The target was the acyl-coenzyme A thioesterase THEM4 from Gordonia bronchialis.

Target sequence: MRTTFSIPDGLDPVQRHPKAVRPGEVIGRHNPACFGCGPDSPRGLHLEVIAGDGFTARTTLVTQPWMEGGPGVVHGGLVSAGMDEVMVKLPLLIDPAAVTAHLEVDFRKPVPVGPDIIFEGRVLGRQRRKIYAEAIAHLGEPDDPLATGVAMFISIDARAHFADHVGASQMPDEYKQRMSRP

Starting nanobody, numbered sequentially like the target: QVQLVESGGGLVQAGGSLRLSCAASGRTDSLADMGWFRQAPGKEREIVGAIALLAGNAYYADSVRGRVTISRDYAQNTVYLQMNSLKPEDTAVYYCAATRWRDLPRLSTEGEADYWGQGTQVTVSS

Here is the predicted structure of the unmutated complex.
């Protein structure tokens, strides 16, 4: 039962950012140490999120034994990280940077360790800086999702937003310098 | 593998209200959007509005914005179109339509719909 979060009716349509990747291309990685998509994260999911047609995205989680929550089942927190990752990339088709402000995940069926898990997301629209999205997770049958999710992201100025936190980051020094420059 | 059945059409005076229903049956978990189109005599079928079934939010064509509301009854797999302040120009056959998740983007044109209902007539008298 939802009591506090709802997605508004009549959201504004979105427009593709001129520098957004094309369908079929990987939506960019801004932090190589990111748990979700960073190639340098030693304990991360290493997801590659691929832009689809319109304002859609897809990624695949190759499950590993260390991802277990309940016996033989991927930890719900890791499923949630996959849901967040596929959806947080969608605003990058629209604006230069955005952060997760709200995420809800419904776990409909156990998510097994073993097979690949496919996450697919789409933009629902925007209201000023708020960008809303939804996603599903499935085993190759989108008609039979294992989990579903909705989220709200806030379009931000990345330099200003992370200014007080860059120094503690695990990202390489050259990336820290770029985040600090005007 | 999805069937859509409209009901609630009829004759109503200008300024009045009418509520249409679309009951979905079959593999309804596969649906991403459900919505309404209309076709007036001699005109092309046009979107009225739709609802994203997972997220629950609706969107509407500019021509009806502020006069219609789309909602759903999750328990009965039914989507409603509440129409208020009806005008003679709203006279049309109203069709329920749906899209599957595989058919992104959002439902907006008749070419994007995967399933259609049979239609229900709405007549607004002056």
């Amino acid at each position: 039962m939802r009591t506090t979060f709802s997605i508004p009716d009549g959201l504004d349509p979105v427009q593709r950012h001129p520098k957004a990747v094309r369908p079929g291309e990987v939506i960019g990685r801004h932090n190589p140490a990111c748990f979700g998509c960073g190639p340098d994260s030693p304990r991360g999911l290493h997801l590659e999120v691929i832009a689809g047609d319109g304002f859609t995205a897809r990624t695949t989680l190759v499950t590993q034994p260390w991802m277990e929550g309940g016996p033989g089942v991927v930890h719900g927190g890791l499923v949630s990280a996959g849901m967040d990752e596929v959806m947080v990339k969608l605003p990058l088709l629209i604006d230069p940077a955005a952060v997760t402000a709200h995420l809800e995940v419904d776990f409909r069926k156990p998510v097994p360790v073993g097979p690949d898990i496919i996450f697919e997301g789409r933009v629902l629209g925007r209201q000023r800086r708020k960008i809303y999205a939804e996603a599903i997770a499935h085993l190759g049958e989108p008609d039979d999702p294992l989990a579903t999710g909705v989220a709200m992201f806030i379009s931000i100025d990345a330099r200003a937003h992370f200014a007080d936190h860059v120094g503690a980051s695990q990202m390489p020094d050259e990336y820290k310098q770029r985040m600090s420059r005007p | 593998q999805v069937q859509l059945v409209e009901s609630g059409g009829g004759l109503v005076q200008a300024g009045g209200s009418l509520r249409l229903s679309c009951a979905a049956s079959g593999r309804t978990d596969s649906l991403a959007d459900m919505g309404w189109f209309r076709q007036a005599p001699g005109k092309e079928r046009e979107i009225v509005g739709a609802i994203a079934l997972l997220a629950g939010n609706a969107y509407y064509a500019d021509s009806v914005r502020g006069r219609v509301t789309i909602s759903r009854d999750y328990a009965q797999n039914t989507v409603y179109l509440q129409m208020n302040s009806l005008k003679p120009e709203d006279t049309a056959v109203y069709y329920c339509a749906a899209t599957r998740w595989r058919d992104l983007p959002r439902l907006s044109t008749e070419g994007e719909a995967d399933y259609w209902g049979q239609g229900t007539q709405v007549t607004v008298s002056s």

All structures and binding effects described here were computed, and none is an experimental observation.

The first candidate had glutamate in place of Asp33 in CDR1 and phenylalanine in place of Leu54 in CDR2, and it was strongly disfavored by the calculation. Asp33 had formed a salt bridge with the target's Arg122, while Leu54 had rested against its Glu134, Thr148 and Val150. The variant could not be placed reliably, leaving its contacts unknown, and the starting design was kept.

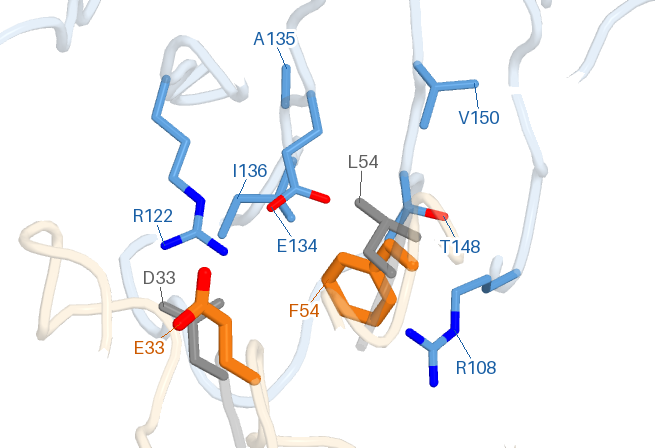
Phe54 and Glu33 with target residues including Arg122, Glu134, Thr148 and Val150, with old side chains gray, new ones orange and the target blue. These views use one predicted model apiece and draw its polar contacts as dashes; the text follows the consensus of the predictions, so the two can differ.

With isoleucine in place of Leu54 and lysine in place of both Leu104 and Pro105 in CDR3, the nanobody was predicted to bind more tightly. Ile54 kept the contact with the target's Thr148. Leu104 had lain against the target's Thr56 and Arg122, whereas Lys104 touched Thr56 and paired with Glu120, a plausible gain from matching charges. Lys105 made a backbone hydrogen bond to Arg122, where proline had no steady contact. The credit could not be divided, and all three changes entered the best design so far.

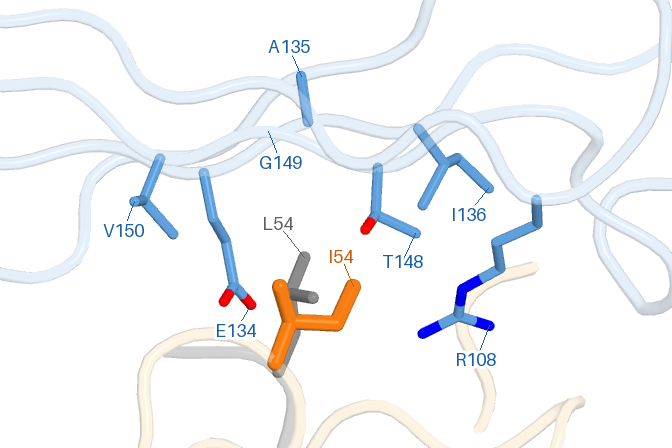
Isoleucine in place of Leu54, near the target's Glu134, Thr148 and Val150.

Threonine in place of Ser30, proline in place of Tyr59 and lysine in place of Arg100 came out far behind in the prediction and were dropped. Ser30 had packed against the target's Asp143, Arg100 had grazed it, and Tyr59 had made no lasting contact. No credible binding pose emerged. Proline may have disturbed the strand leaving CDR2, but it was not tested alone.

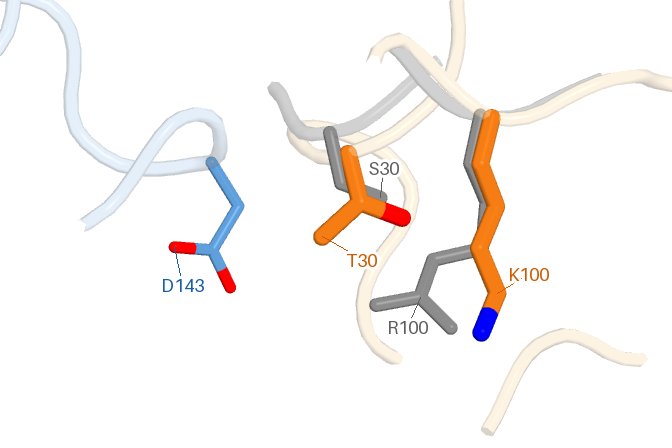
Thr30 and Lys100 with the target's Asp143.

The next candidate had arginine in place of Ala52 in CDR2 and proline back in place of Lys105, and the modelled interface improved. Ala52 had hardly reached the target, while Arg52 packed against its Leu124, though close to the like charge of Arg122. Pro105 gave up the backbone hydrogen bond. Elsewhere, the binder's Asp29 gained one to the target's Arg108, and the binder's Arg102 lost its salt bridges to Glu141 and Asp143. These mixed shifts offered no simple explanation, but the candidate became the best design so far.

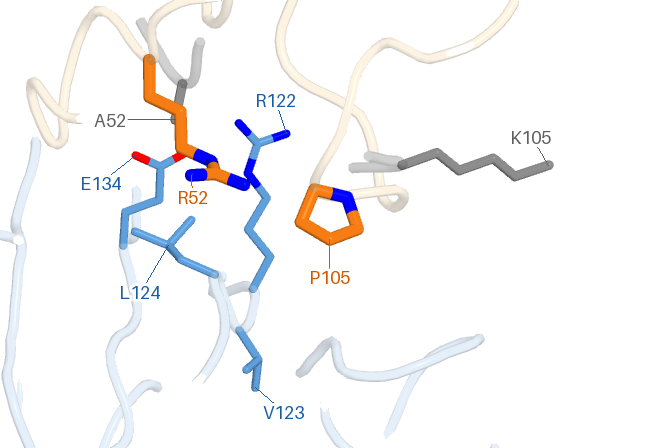
Arg52 and Pro105 beside the target's Arg122, Val123, Leu124 and Glu134.

Phenylalanine in place of Ile54, with serine in place of Ala55, gave what was expected to be a much weaker binder. Ile54 had packed against the target's Glu134 and Thr148, and the backbone of Ala55 had hydrogen-bonded to Glu134. Both candidates carrying Phe54 lacked a dependable pose, suggesting that the ring was too bulky here, although each included another change. The pair was discarded.

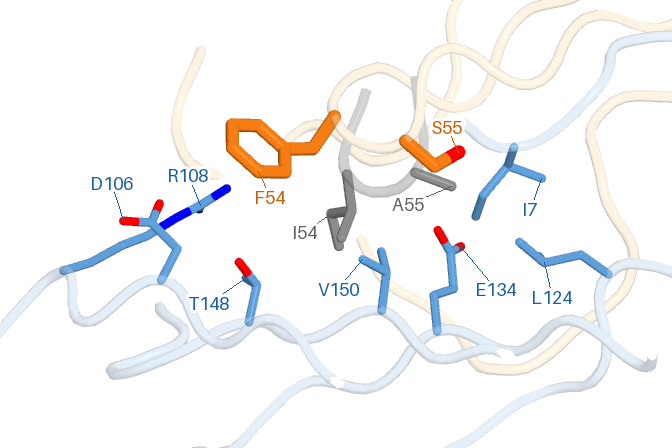
Phe54 and Ser55, laid onto the earlier design's pose, near the target's Leu124, Glu134, Thr148 and Val150.

A candidate with tyrosine in place of Ala32, isoleucine in place of Ala55 and serine in place of Asp103 was also heavily disfavored by the calculation. Tyr32 reached the target's Ile136 and Pro142, which alanine had not, and Ile55 met its Thr3, Phe5, Ile7 and Val150. Ser103 removed a charge near the target's Asp53 and Glu120 but loosened the contact with Thr56. However, the backbone hydrogen bonds from binder positions 29, 55 and 58 disappeared, perhaps outweighing the added packing. Nothing was carried forward.

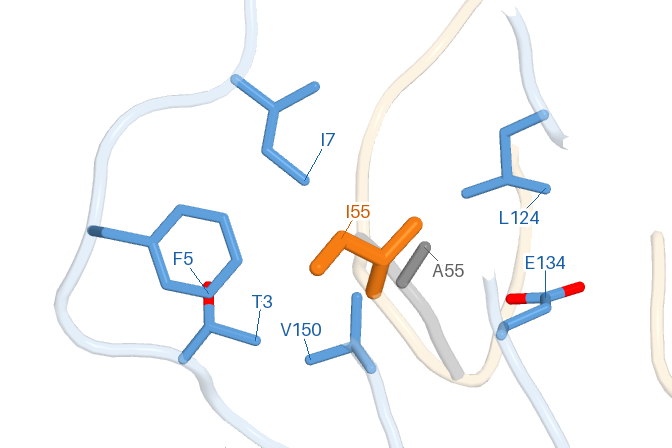
Isoleucine in place of Ala55, with the target's Thr3, Phe5, Ile7, Glu134 and Val150.

With valine in place of Ser30 and glycine in place of Arg102, the modelled interface deteriorated sharply, and both were rejected. Val30 still touched the target's Asp143, but Gly102 lost the backbone hydrogen bond that arginine had made to Arg122. The binder's Arg27 and Asp29 also lost their hydrogen bonds. Glycine may have loosened CDR3, or valine may have suited its acidic neighbor poorly.

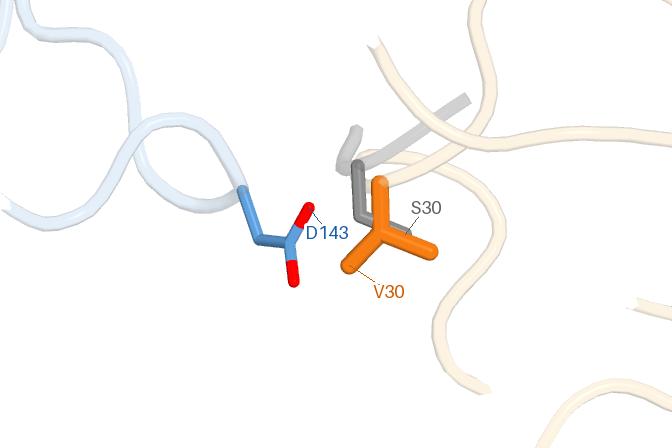
Valine in place of Ser30, beside the target's Asp143.

Glutamate in place of Asp33, now with valine in place of Met34, came out ahead in the prediction and gave the new best design so far. Glu33 kept the salt bridge to the target's Arg122 without sitting close to Glu134, so its extra length may have relieved a repulsion. The binder's Pro105 also settled against Arg122. Neither methionine nor valine at 34 made steady target contact, so any contribution there was probably indirect. The result also pointed toward Phe54 as the first candidate's difficulty.

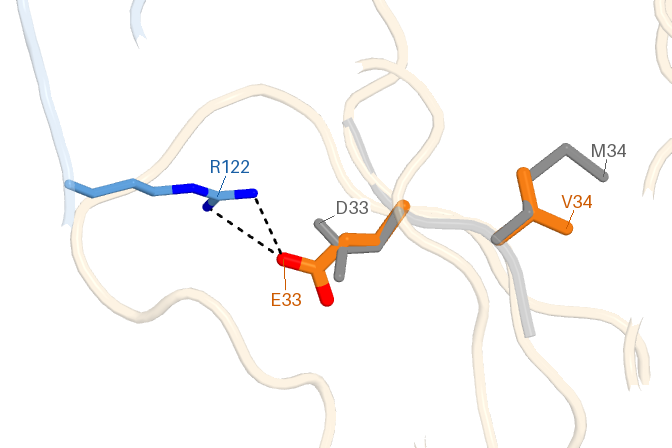
Glu33 and Val34 with the target's Arg122.

Methionine in place of both Ser30 and Pro105 was predicted to make the nanobody bind far more weakly, and neither change was kept. Met30 stayed against the target's Asp143, while Met105 traded proline's contact with Arg122 for Val14, Phe55 and Val123. The binder's Arg102 now lay near the like charge of Arg122, and its Asp29 lost the bond to Arg108. The new hydrophobic contacts apparently did not compensate.

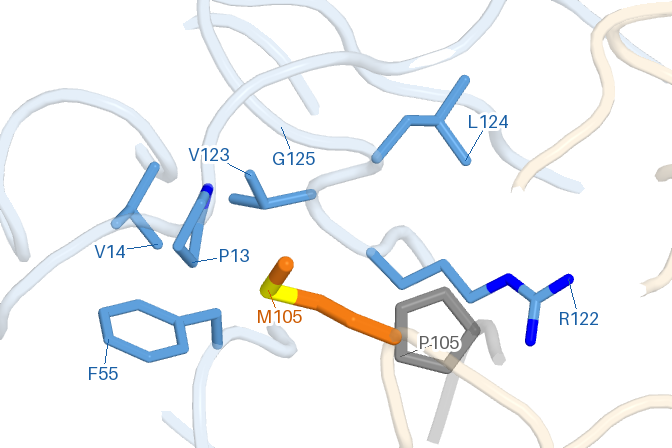
Methionine in place of Pro105, with the target's Val14, Phe55, Arg122 and Val123.

Leucine in place of Asn57 in CDR2, together with valine in place of Pro105, fell well behind in the prediction and was set aside. Asn57 had packed against the target's Ile7 and hydrogen-bonded to the backbone of Pro8. Leucine, whose side chain cannot form that bond, lay against Leu11 and Leu124 instead. Val105 still touched Arg122, but the binder's Glu33 salt bridge and the backbone bonds from Asp29 and Ala55 were gone, suggesting a wider shift.

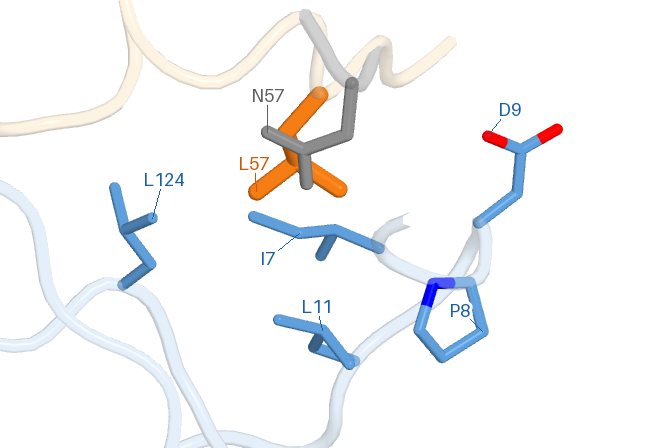
Leucine in place of Asn57, among the target's Ile7, Pro8, Leu11 and Leu124.

The candidate with glycine in place of Ala58 and leucine in place of Pro105 was expected to be a weaker binder. Gly58 preserved the backbone hydrogen bonds to the target's Asp9 and Gly10, and Leu105 added Leu124 to its contact with Arg122. Yet the binder's Glu33 and Asp29 again lost their polar links, which may have cost more than the packing gained. The best design so far stood.

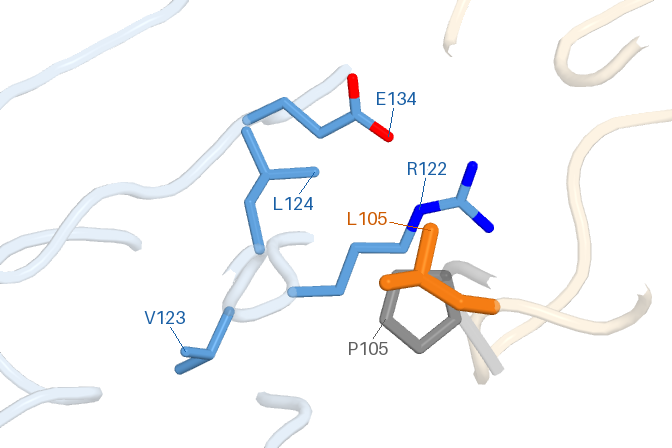
Leucine in place of Pro105, beside the target's Arg122, Val123 and Leu124.

When aspartate was put in place of both Asn57 and Trp101, the modelled interface deteriorated greatly. Trp101 in CDR3 had spread across the target's Glu120 to Arg122 and Glu134 to Ile136, hydrogen-bonding to Glu120, whereas Asp101 held no steady contact. Asp57 kept the contact with Ile7 but lacked the hydrogen bond to Pro8, and the binder's Glu33 salt bridge broke. Losing the broad indole ring was the likeliest cause, though it was not isolated. Both changes were dropped.

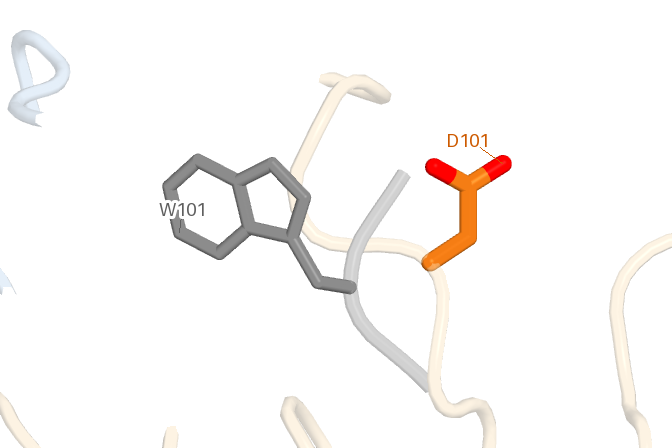
Aspartate in place of Trp101, with the old binder laid onto the new pose and no target residue near enough to draw.

Tyrosine in place of Arg27, lysine in place of Arg100 and aspartate in place of Pro105 were together strongly disfavored by the calculation and not retained. Tyr27 kept the hydrogen bond to the backbone of the target's Asp143 and added one to Asp144, and Lys100 preserved the salt bridge to Asp143. Asp105 only brushed Arg122, where proline had packed, and the binder's Asp29 and Asp103 lost their contacts with Arg108 and Thr56. These losses did not obviously account for so large a fall.

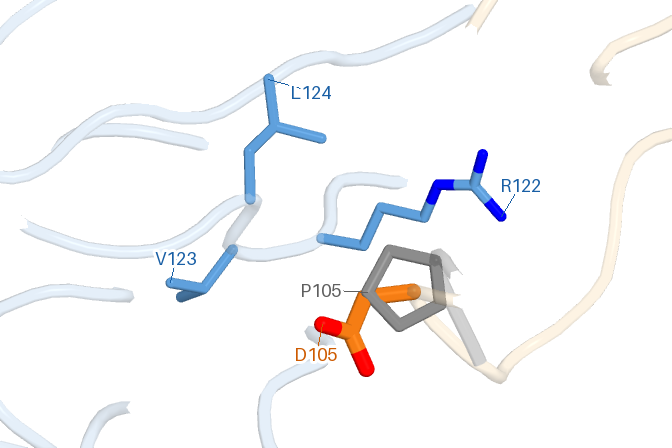
Aspartate in place of Pro105, near the target's Arg122, Val123 and Leu124.

With asparagine in place of Arg52 and glutamine in place of Ser108 in CDR3, the nanobody was predicted to bind much more weakly, so neither was adopted. Asn52 hydrogen-bonded to the target's Glu134 and removed the like charge beside Arg122, but no longer packed against Leu124. The binder's Glu33, Ala55 and Asn57 also lost polar contacts. Since binder position 108 had no steady contact either way, the long arginine may have been supporting this network.

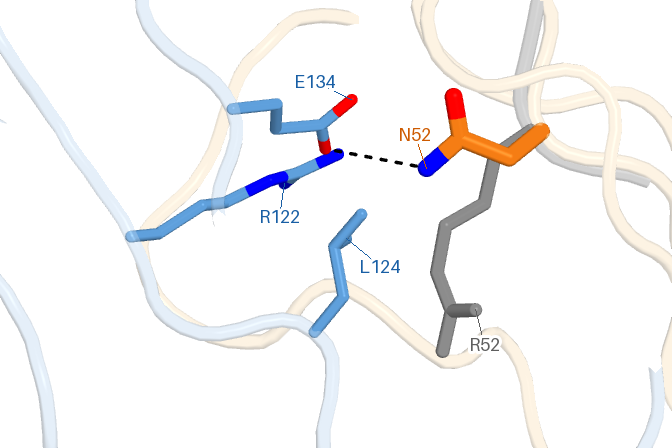
Asparagine in place of Arg52, with the target's Arg122, Leu124 and Glu134.

Asparagine in place of Ser30 and proline in place of Asn57 came out far behind in the prediction and were discarded. No trustworthy pose showed what became of their former contacts with the target's Asp143, Ile7 and Pro8. Proline lacks asparagine's side-chain amide and might also have distorted CDR2.

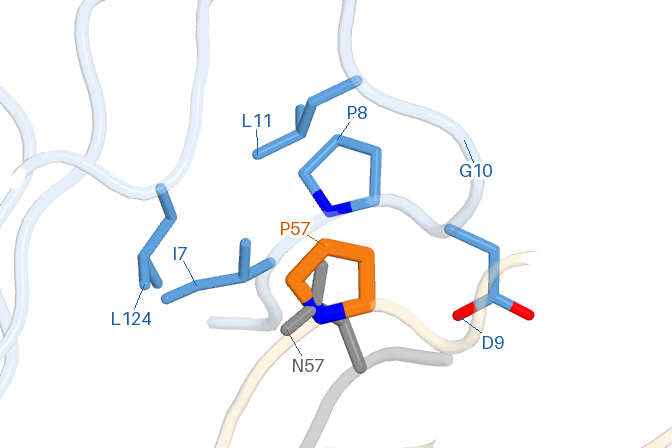
Proline in place of Asn57, laid onto the earlier design's pose, beside the target's Ile7, Pro8, Asp9 and Gly10.

The best design overall carried Glu33, Val34, Arg52, Ile54 and Lys104. It had a confidently modelled interface and was predicted to bind far more tightly than the starting nanobody.

Final sequence: QVQLVESGGGLVQAGGSLRLSCAASGRTDSLAEVGWFRQAPGKEREIVGAIRLIAGNAYYADSVRGRVTISRDYAQNTVYLQMNSLKPEDTAVYYCAATRWRDKPRLSTEGEADYWGQGTQVTVSS

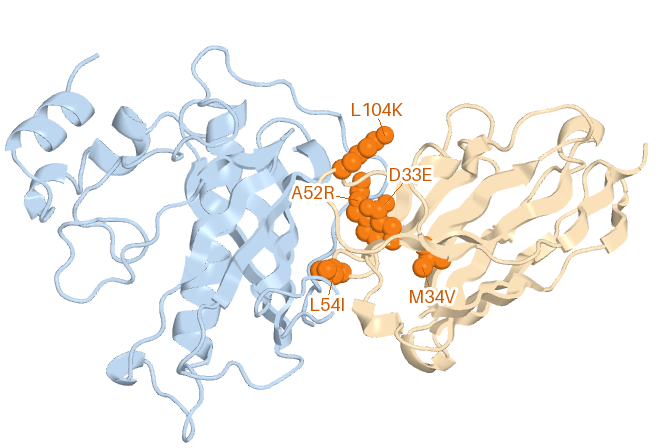
The final complex, with the target pale blue, the binder pale orange and side chains that differ from the start as orange spheres.

Taken together, the predictions favored a binder built around the target's Arg122 and neighboring strands, with a broad aromatic at 101, glutamate at 33 for the salt bridge and proline packed alongside at 105. Lysine at 104 was also in the favored set, although its final contact was through the backbone. In CDR2 they favored a long arginine at 52 against the target's Leu124, an aliphatic residue at 54 against Thr148, and alanine at 55 with its backbone bonded to Glu134. Asn57 and the backbone of Ala58 held the target's Ile7 to Gly10 loop, while Arg27, a small Ser30 and Arg100 met its Asp143.

The calculation disfavored candidates with phenylalanine at 54, proline at 57 or 59, aspartate at 101, glycine at 102 or larger residues at 30, although these always came with other changes. Above all, it disfavored extra hydrophobic packing gained at the expense of polar links, particularly those from the binder's Asp29 and Glu33 to the target's Arg108 and Arg122.